# Interface mutations in a nanobody directed at PNO1

## Sequences and starting site

The target was the pre-rRNA-processing protein PNO1 from Hamiltosporidium, a factor in the assembly of the small ribosomal subunit. The binder was a nanobody, a single antibody domain of 124 residues. Both chains were numbered sequentially as shown, not by an antibody numbering scheme.

Target (possibly one domain of the protein): MESQEIKSVKIPFYKHNLIKKEWFKIYTPIVNHCYLQLRMNLATHSIDLRATPHTKDLSVLTRVEQYINSIIIGFNPEDIVDMLSDSNIYYDSFNFSEVKTLKNEHLPRAIGRVVGREGKTKKAIELATKTKILVMDSNVHIIGRSEGIEIAKDSICRLIMGSQPGKIYNRLRIISSKLKDKHFGFEIIKNDKN

Starting binder: QVQLVESGGGLVQAGDSLRVSCAGSGFDLSRFAMGWFRQAPGKEREFVASISDDDLLSYADSVRGRFTISRDNAESMMYLQMNSLKPEDTAVYYCAALEIPYGGGYIPTGEVYWGQGTQVTVSS

Folding the sequences together gives this model.
């Protein structure tokens, strides 16, 4: 038995087709950039991760576990793959009930405010904060840099509490200007555009 | 031995279509996830499209709606139809095969099998 650390990520039965579908997007960046070994363990219904001699830092196992769990939750792998190489990209989540008790028709209405017509409000928050947001029933999942996550959480909490989307757009416009002027929403500048 | 051979690359103009093919031998194509990757000069190899052993499709965001992956298990062929080509699609395109578990079976070896690549060049 090897002395290297092993981590296993449980795969719910109803998500096995998702993992098969996205297997190349899961396997290749983990093996090629994180220098881990990985396998699909059908007997235990998990993805097993093992460090190699080329693995720089065992903390990468935790980031990879989060990457795989985020795909299971429903994030697009291409939107979140940078978390494998950037330790400043985090995952956070909360439930609507942590913000406000919502009964009956009030919960679907609050979900509707957060997402907006055709997803417009959620998309505006994502763009302004440089985050990726999933709203699954009353659960909110956010991936991004710490400052972007905090601004996104504040915006979503205000919508849950009853703020109108127009007020949120105005706040985001101001915040987006400040993020551009500072290192809040750090962007990697690419020189090699076609 | 698993062998993959690409063909069908060439020089085309922006907006044109091109179909690249991958011939597989030495394995049962229907038992693998098959995929296309591409590598432009000075860049890392990047995912383009894949088709699972049971025909679940996945595409990179940059090609979704323009490219179509398919396969013909009887002929041991995989295809990538590339429509509305852009200069940024210029790259060497690689066929790939990756074991995935089937049914209640056991862990795959985890190796990706690669072809030698075919050059696709899109001029403006």
């Amino acid at each position: 038995m090897e002395s290297q650390e092993i981590k296993s990520v449980k795969i719910p039965f109803y998500k096995h087709n998702l993992i098969k579908k996205e297997w190349f997007k899961i396997y290749t960046p983990i093996v090629n950039h994180c220098y881990l070994q990985l396998r699909m363990n059908l007997a235990t219904h998990s993805i097993d991760l093992r460090a190699t001699p080329h693995t720089k830092d065992l903390s990468v196992l935790t980031r990879v576990e989060q990457y795989i769990n985020s795909i299971i939750i429903g994030f697009n792998p291409e939107d979140i793959v940078d978390m494998l190489s950037d330790s400043n990209i985090y995952y956070d989540s909360f439930n609507f009930s942590e913000v406000k008790t919502l009964k009956n028709e009030h919960l679907p209405r609050a979900i509707g405010r957060v997402v907006g017509r055709e997803g417009k409000t959620k998309k505006a928050i994502e763009l302004a904060t440089k985050t990726k947001i999933l709203v699954m029933d009353s659960n909110v999942h956010i991936i991004g840099r710490s400052e972007g996550i905090e601004i996104a959480k504040d915006s979503i909490c205000r919508l849950i509490m009853g703020s109108q989307p127009g007020k949120i757009y105005n706040r985001l416009r101001i915040i987006s200007s400040k993020l551009k002027d500072k290192h809040f929403g750090f962007e990697i500048i690419k020189n090699d555009k076609n | 031995q698993v062998q993959l051979v690409e063909s069908g690359g060439g020089l085309v103009q922006a907006g044109d279509s091109l179909r690249v093919s991958c011939a597989g031998s030495g394995f049962d194509l229907s038992r693998f996830a098959m995929g296309w990757f591409r590598q432009a000069p000075g860049k890392e190899r990047e995912f383009v499209a894949s088709i699972s052993d049971d025909d679940l499709l996945s595409y990179a965001d940059s090609v979704r709606g323009r490219f179509t992956i398919s396969r013909d298990n009887a002929e041991s062929m995989m295809y990538l139809q590339m429509n509305s080509l852009k200069p940024e699609d210029t790259a060497v395109y690689y066929c790939a095969a990756l074991e995935i578990p089937y049914g209640g079976g056991y862990i795959p070896t985890g190796e990706v099998y690669w072809g030698q690549g075919t050059q696709v060049t899109v001029s403006s």

All structures were computed, and every effect given here is a model's estimate of the quality of the interface, with no laboratory measurement behind it.

In the starting complex, the binder sat mainly on a helical stretch of the target. The target's Trp23, Phe24 and Tyr27 offered an aromatic surface, which the binder's Leu98 covered together with Ala33, Phe37, Phe47, Ala96, Ile100 and Val112. Beside it lay a charged patch. There the binder's Asp53 and Asp54 formed salt bridges with the target's Lys20, while Ser58 hydrogen-bonded to Glu22 and Lys25. Each mutant below was compared with the working design, meaning the best version predicted up to that point.

## CDR3 over the aromatic helix

With p.Leu98Phe, the binder was predicted to bind the target far less tightly, and the starting sequence remained the working design. Leu98, in CDR3, had packed against the target's Trp23, Phe24 and Tyr27. With Phe98 in its place, the model no longer settled on a trustworthy placement of the binder. Both side chains are nonpolar, so the likelier difficulty was the size and shape of the phenylalanine ring.

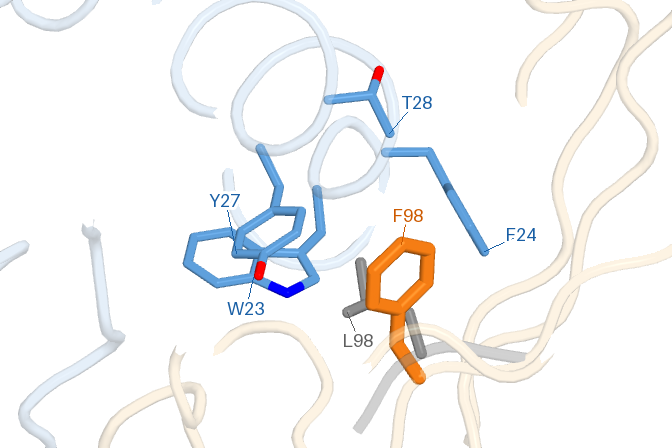
Close-up of p.Leu98Phe laid onto the earlier pose, with the old side chain in gray, the new one in orange and the target's Trp23, Phe24, Tyr27 and Thr28 in blue. Only one of the repeated predictions is pictured each time, with dashes for its possible hydrogen bonds; the text goes by what most predictions agree on, which may be fewer bonds.

The net result for p.Ile100Phe/p.Ile107Leu was better predicted binding, and both mutations were carried into the working design. Ile100 had touched only the target's Trp23, whereas Phe100 packed against Ile19, Lys20, Trp23 and Met40. Residue 107, further along CDR3, had no steady target contact before or after the change. The larger aromatic side chain at position 100 probably helped by covering more of the surface, but neither mutation was tested alone.

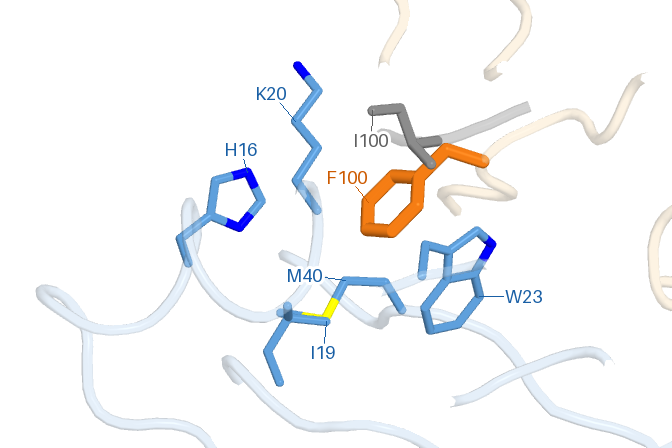
Close-up of p.Ile100Phe with the target's His16, Ile19, Lys20, Trp23 and Met40.

The p.Ala97Val mutant was tried next, and binding to the target dropped sharply, per the model; the working design stood unchanged. Ala97 had only grazed the target's Phe24, and Val97 did the same. The one recorded loss was elsewhere in CDR3, where the backbone of Gly104 gave up its hydrogen bond to the target's Arg39. Valine's extra bulk may have been poorly accommodated, but the contacts alone do not account for so large a fall.

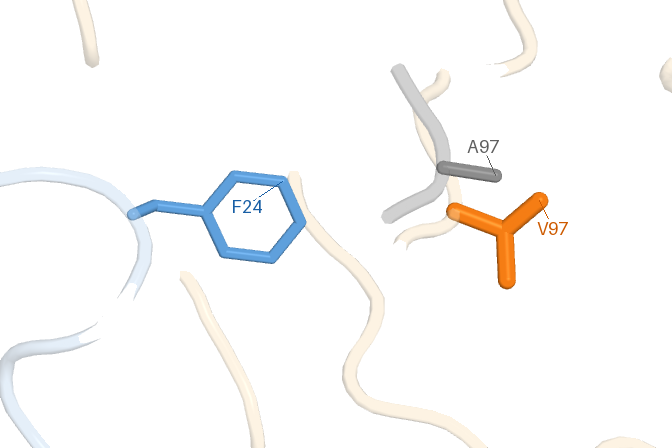
Close-up of p.Ala97Val with the target's Phe24.

## CDR2 and the glycines of CDR3

With p.Leu56Thr/p.Gly103Trp, the predicted association of the binder with the target seemed to deteriorate severely, and neither mutation was kept. Leu56, in CDR2, had packed against the target's Asn17 and Lys21. Gly103, in CDR3, had come only lightly against Arg39, Met40, Asn41 and Leu42. In the mutant, neither new residue had a placement that could be relied upon. Threonine is smaller and more polar than leucine, and tryptophan is far larger than glycine; either change could have been disruptive, and the pair does not show which was.

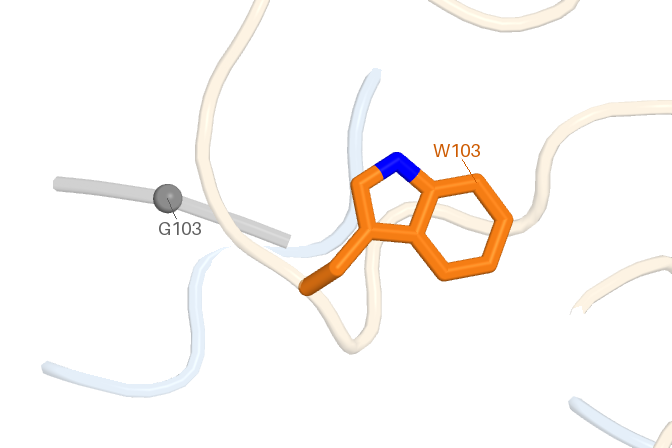
Close-up of p.Gly103Trp laid onto the earlier pose, with no target residue close enough to be drawn.

With p.Leu98Ile/p.Gly103Ile, the binder was predicted to bind the target less tightly, and the working design was retained. Ile98 still packed against the target's Trp23, Phe24 and Tyr27, and Ile103 gained contacts with Asn41 and Ala43. At the same time, Phe100 lost its packing on Ile19, and the backbone of Gly104 lost its hydrogen bond to Arg39. The new contacts apparently did not make up for these losses, although the separate effects of the two isoleucines remained unknown.

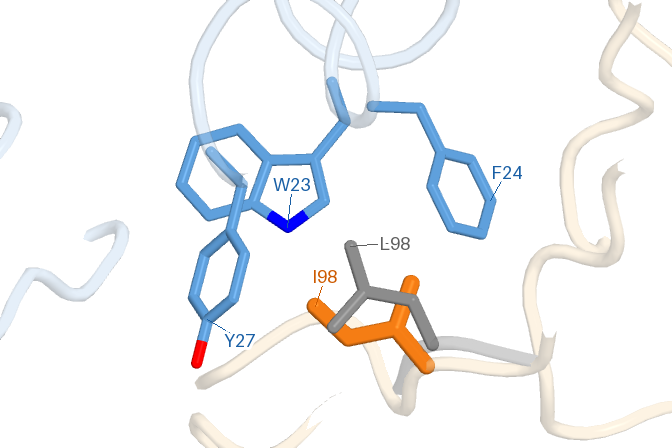
Close-up of p.Leu98Ile with the target's Trp23, Phe24 and Tyr27.

## The later part of CDR3 and the polar edge of CDR2

The net result for p.Leu107Phe/p.Gly110Leu was predicted binding about equal to that of the working design, which was left as it was. Leu107 had no steady partner, but Phe107 packed against the target's Ile6, Gln37, Leu38, Arg39, Asp48, Leu49 and Arg50. Residue 110 kept its backbone hydrogen bond to Tyr27, and Leu110 also packed against that residue. Meanwhile, the binder's Tyr106 lost its packing on Arg39 and Arg50. Phe107 may therefore have partly replaced Tyr106 on the strands instead of adding to it.

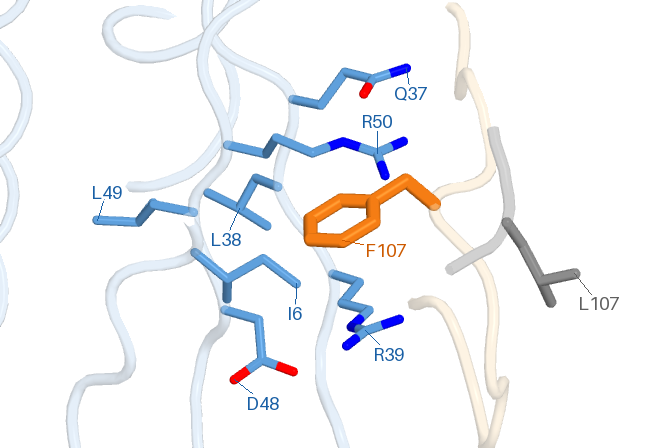
Close-up of p.Leu107Phe with the target's Ile6, Gln37, Leu38, Arg39, Asp48, Leu49 and Arg50.

The p.Ser58Tyr/p.Glu111Asp mutant was then tried, and binding to the target fell heavily, per the model; the working design was not altered. Ser58, in CDR2, had packed against the target's Lys21 and hydrogen-bonded to Glu22 and Lys25. Glu111, in CDR3, had made only slight contact with Tyr27. No dependable placement emerged for either replacement. Aspartate preserves glutamate's charge, whereas tyrosine is much bulkier than serine, so crowding at position 58 is a plausible but unisolated cause.

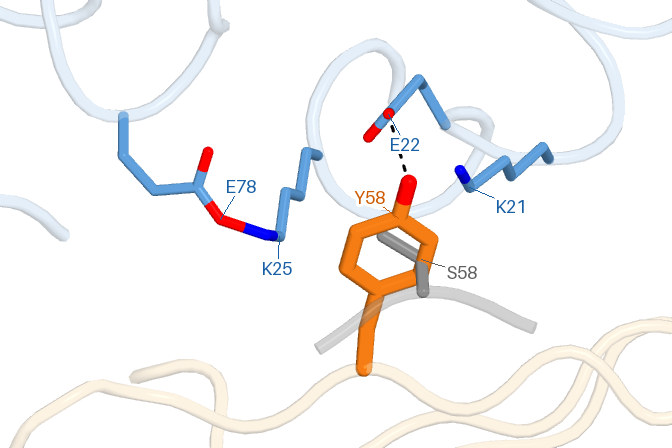
Close-up of p.Ser58Tyr with the target's Lys21, Glu22, Lys25 and Glu78.

## The middle of CDR3 and the domain core

With p.Pro101Tyr, the predicted association of the binder with the target seemed to improve, and Tyr101 entered the working design. Pro101 had packed against the target's Trp23 and Arg39 and shared a backbone-to-backbone hydrogen bond with Met40. Tyr101 packed against Leu42 instead, displacing the binder's Tyr102 from that residue. Nearby, the backbone of Glu99 gained a hydrogen bond to Trp23, and Phe100 reached His16. The gain may have come from this improved fit of the neighbouring residues, since Tyr101 itself touched fewer target residues than proline had.

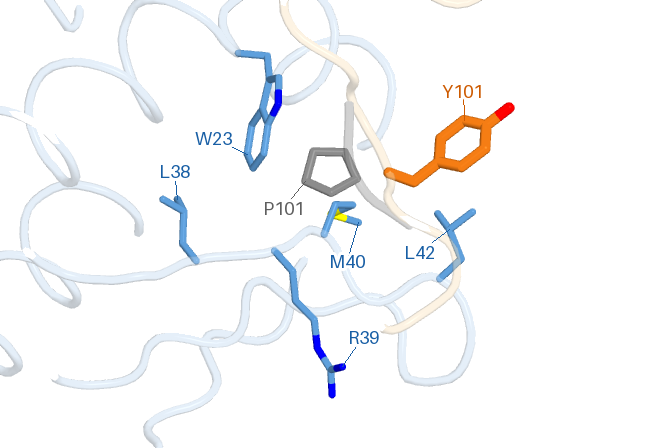
Close-up of p.Pro101Tyr with the target's Trp23, Leu38, Arg39, Met40 and Leu42.

With p.Ala97Leu/p.Val112Arg, the binder was predicted to bind the target far less tightly, and both mutations were set aside. Ala97 had lain lightly against the target's Phe24, while Val112 had packed against Tyr27. The model gave no reliable position for either new side chain. Leucine added bulk at position 97, and arginine put a positive charge where a small nonpolar residue had met an aromatic one. Either may have contributed to the loss.

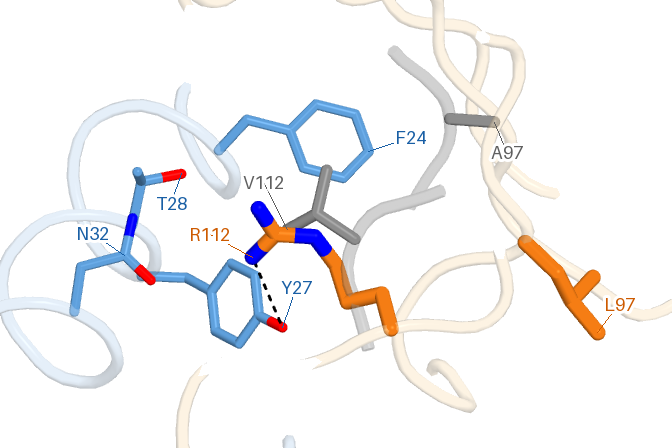
Close-up of p.Val112Arg and p.Ala97Leu with the target's Phe24, Tyr27, Thr28 and Asn32.

The net result for p.Gly35Tyr/p.Ser58Asp was much poorer predicted binding, so the working design persisted. Gly35, in CDR1, had been in marginal contact with the target's Phe24, and Tyr35 had no steady contact at all. Ser58 exchanged its interactions with Lys21, Glu22 and Lys25 for packing of Asp58 on Met161, because the whole binder had moved to a different placement. A negative charge at position 58 would have been unfavorable beside Glu22 but favorable beside the lysines, so charge alone does not explain the result.

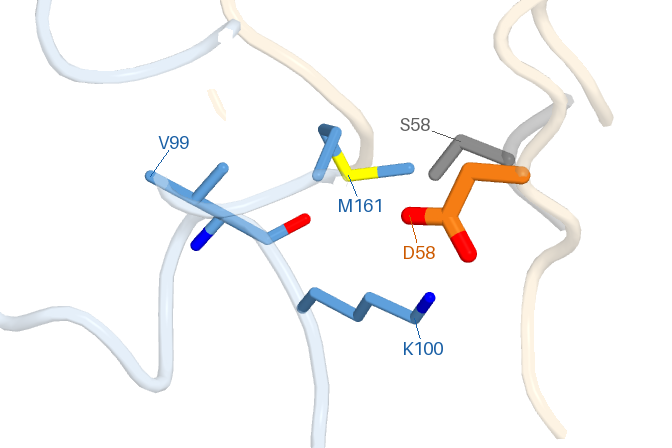
Close-up of p.Ser58Asp, with the old binder laid onto the new pose and the target's Val99, Lys100 and Met161 drawn.

## CDR3 between strands and helix

The p.Tyr106Trp mutant was tried, and binding to the target held steady, per the model; Tyr106 stayed in the working design. Tyr106 had packed against the target's Gln37, Leu38, Arg39, Asp48 and Arg50. Trp106 kept all of these contacts and added Ile6 and Leu49, while the backbone of Leu107 gained a hydrogen bond to Gln37. One large aromatic residue appeared able to stand in for the other, and the wider contact brought no predicted benefit.

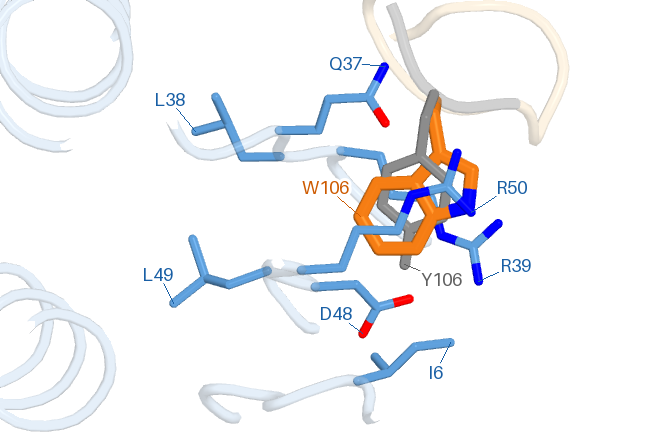
Close-up of p.Tyr106Trp with the target's Ile6, Gln37, Leu38, Arg39, Asp48, Leu49 and Arg50.

With p.Leu98Ala, the predicted association of the binder with the target seemed to deteriorate greatly, and Leu98 was retained. Leucine had covered the target's Trp23, Phe24 and Tyr27, but Ala98 touched only Phe24. Phe100 also lost its packing on His16, although the backbone of Glu111 gained a hydrogen bond to Tyr27. The smaller side chain probably left too much of the aromatic surface uncovered.

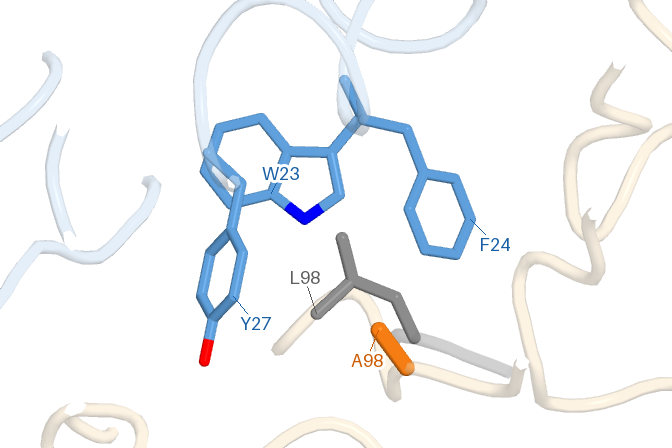
Close-up of p.Leu98Ala with the target's Trp23, Phe24 and Tyr27.

## Around Lys20 of the target

With p.Asp53Ser, the binder was predicted to bind the target about as tightly as before, and the working design kept Asp53. The aspartate had formed a salt bridge with the target's Lys20, and Ser53 made no steady contact. Ser52, its neighbour in CDR2, began to pack against the same lysine. Asp54 was still there to pair with Lys20, which may be why the loss of one negative charge was tolerated.

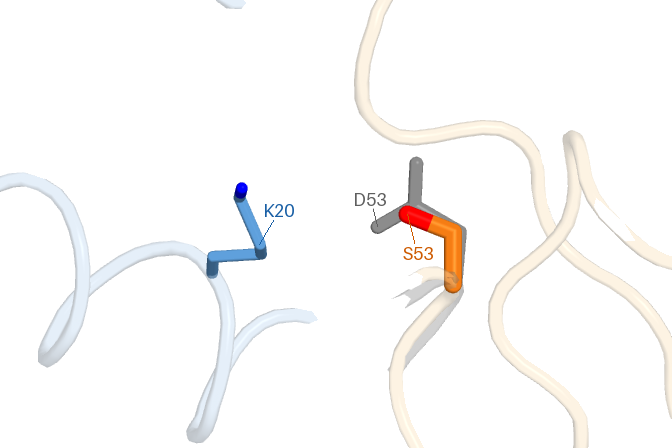
Close-up of p.Asp53Ser with the target's Lys20.

The net result for p.Ala33Ile/p.Pro108Gly was better predicted binding, and both mutations joined the working design. Ala33, in CDR1, had packed only against the target's Phe24, whereas Ile33 met Lys20, Trp23 and Phe24. Pro108, in CDR3, had lightly touched Tyr27 and Gln37, and the backbone of Gly108 now hydrogen-bonded to Tyr27. Ser52 also packed on Lys20 and Leu107 on Trp23, while Asp54 lost its packing on Lys20. Greater nonpolar coverage by Ile33 was a probable contributor, but the two mutations were not separated.

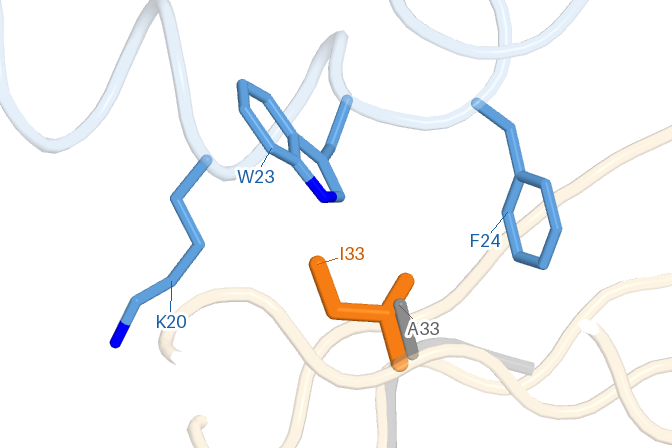
Close-up of p.Ala33Ile with the target's Lys20, Trp23 and Phe24.

The p.Ser52Thr/p.Phe100Val mutant was tried, and binding to the target dropped steeply, per the model; the working design was kept. Thr52 still packed on the target's Lys20, but Val100 had none of the steady contacts that Phe100 had made with His16, Ile19, Lys20, Trp23 and Met40. The binder shifted, and Ile33, Phe47 and Leu98 each lost a contact on the helix. New hydrogen bonds from Tyr102 to Lys20 and between the backbones of Gly105 and Leu42 did not offset this. Valine was probably too small to replace the aromatic ring, though Thr52 was not tested separately.

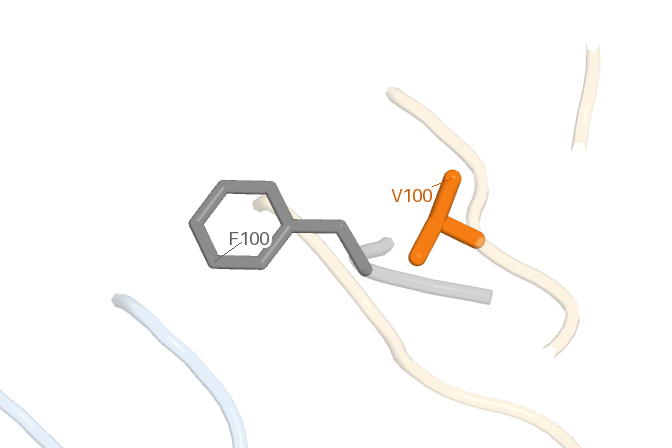
Close-up of p.Phe100Val, with the old binder laid onto the new pose and no target residue close enough to be drawn.

With p.Tyr101Pro/p.Gly104Ser, the predicted association of the binder with the target seemed to deteriorate, and neither mutation was adopted. Pro101 left the target's Leu42 and packed against Trp23, Arg39 and Met40. The backbone of residue 104 kept its hydrogen bond to Arg39, and Tyr102 gained one to Lys20. However, Ile33, Ser52 and Leu56 all lost their packing on Lys20, which may have outweighed the gains. The share due to Ser104 remained unresolved.

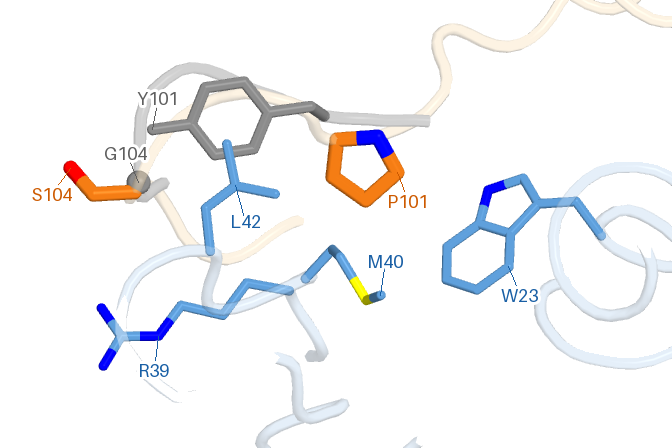
Close-up of p.Tyr101Pro and p.Gly104Ser with the target's Trp23, Arg39, Met40 and Leu42.

## The best predicted complex

The best design overall was the one carrying p.Ala33Ile/p.Ile100Phe/p.Pro101Tyr/p.Ile107Leu/p.Pro108Gly. It was predicted to bind far better than the starting nanobody, and the model placed its interface with confidence.

Best design: QVQLVESGGGLVQAGDSLRVSCAGSGFDLSRFIMGWFRQAPGKEREFVASISDDDLLSYADSVRGRFTISRDNAESMMYLQMNSLKPEDTAVYYCAALEFYYGGGYLGTGEVYWGQGTQVTVSS

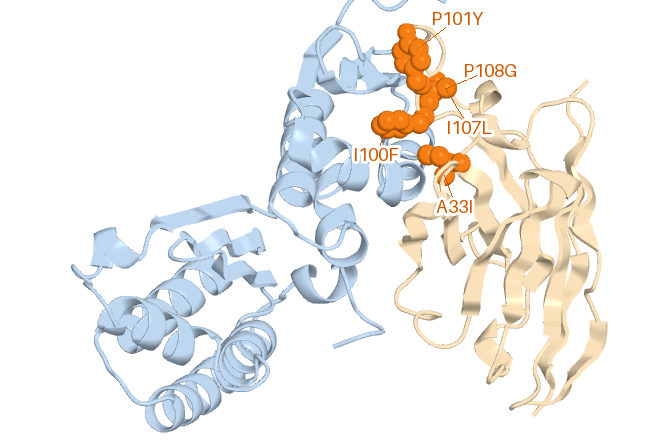
The whole final complex, with the target in pale blue, the binder in pale orange and the side chains that differ from the start as orange spheres.

## What the PNO1 surface favored

The predictions favored a nonpolar centre over the target's Trp23, Phe24 and Tyr27. Leucine was the preferred residue at position 98: phenylalanine and alanine were each much worse alone, and isoleucine was worse alongside a second mutation. Phenylalanine was favored at position 100, where it spanned His16, Ile19, Lys20, Trp23 and Met40, although both comparisons there involved paired changes. Isoleucine at position 33 also looked favorable, but it arrived together with Gly108.

Against the strands and Leu42, tyrosine at position 101 had the clearest support, having improved the prediction as a single mutation. At position 106, tyrosine and tryptophan served equally well, so broader contact was not in itself an advantage.

Lys20 called for negative charge nearby, but Asp53 appeared dispensable while Asp54 was present. Small, polar Ser58 suited the mixed charges of Lys21, Glu22 and Lys25; tyrosine and aspartate fared much worse there, each in a pair.

The predictions advised against enlarging Ala97, since valine alone was strongly unfavorable. They also urged caution with bulky residues at Gly103, a polar residue in place of Leu56 and a positive charge in place of Val112, although those three warnings rest on paired mutations only.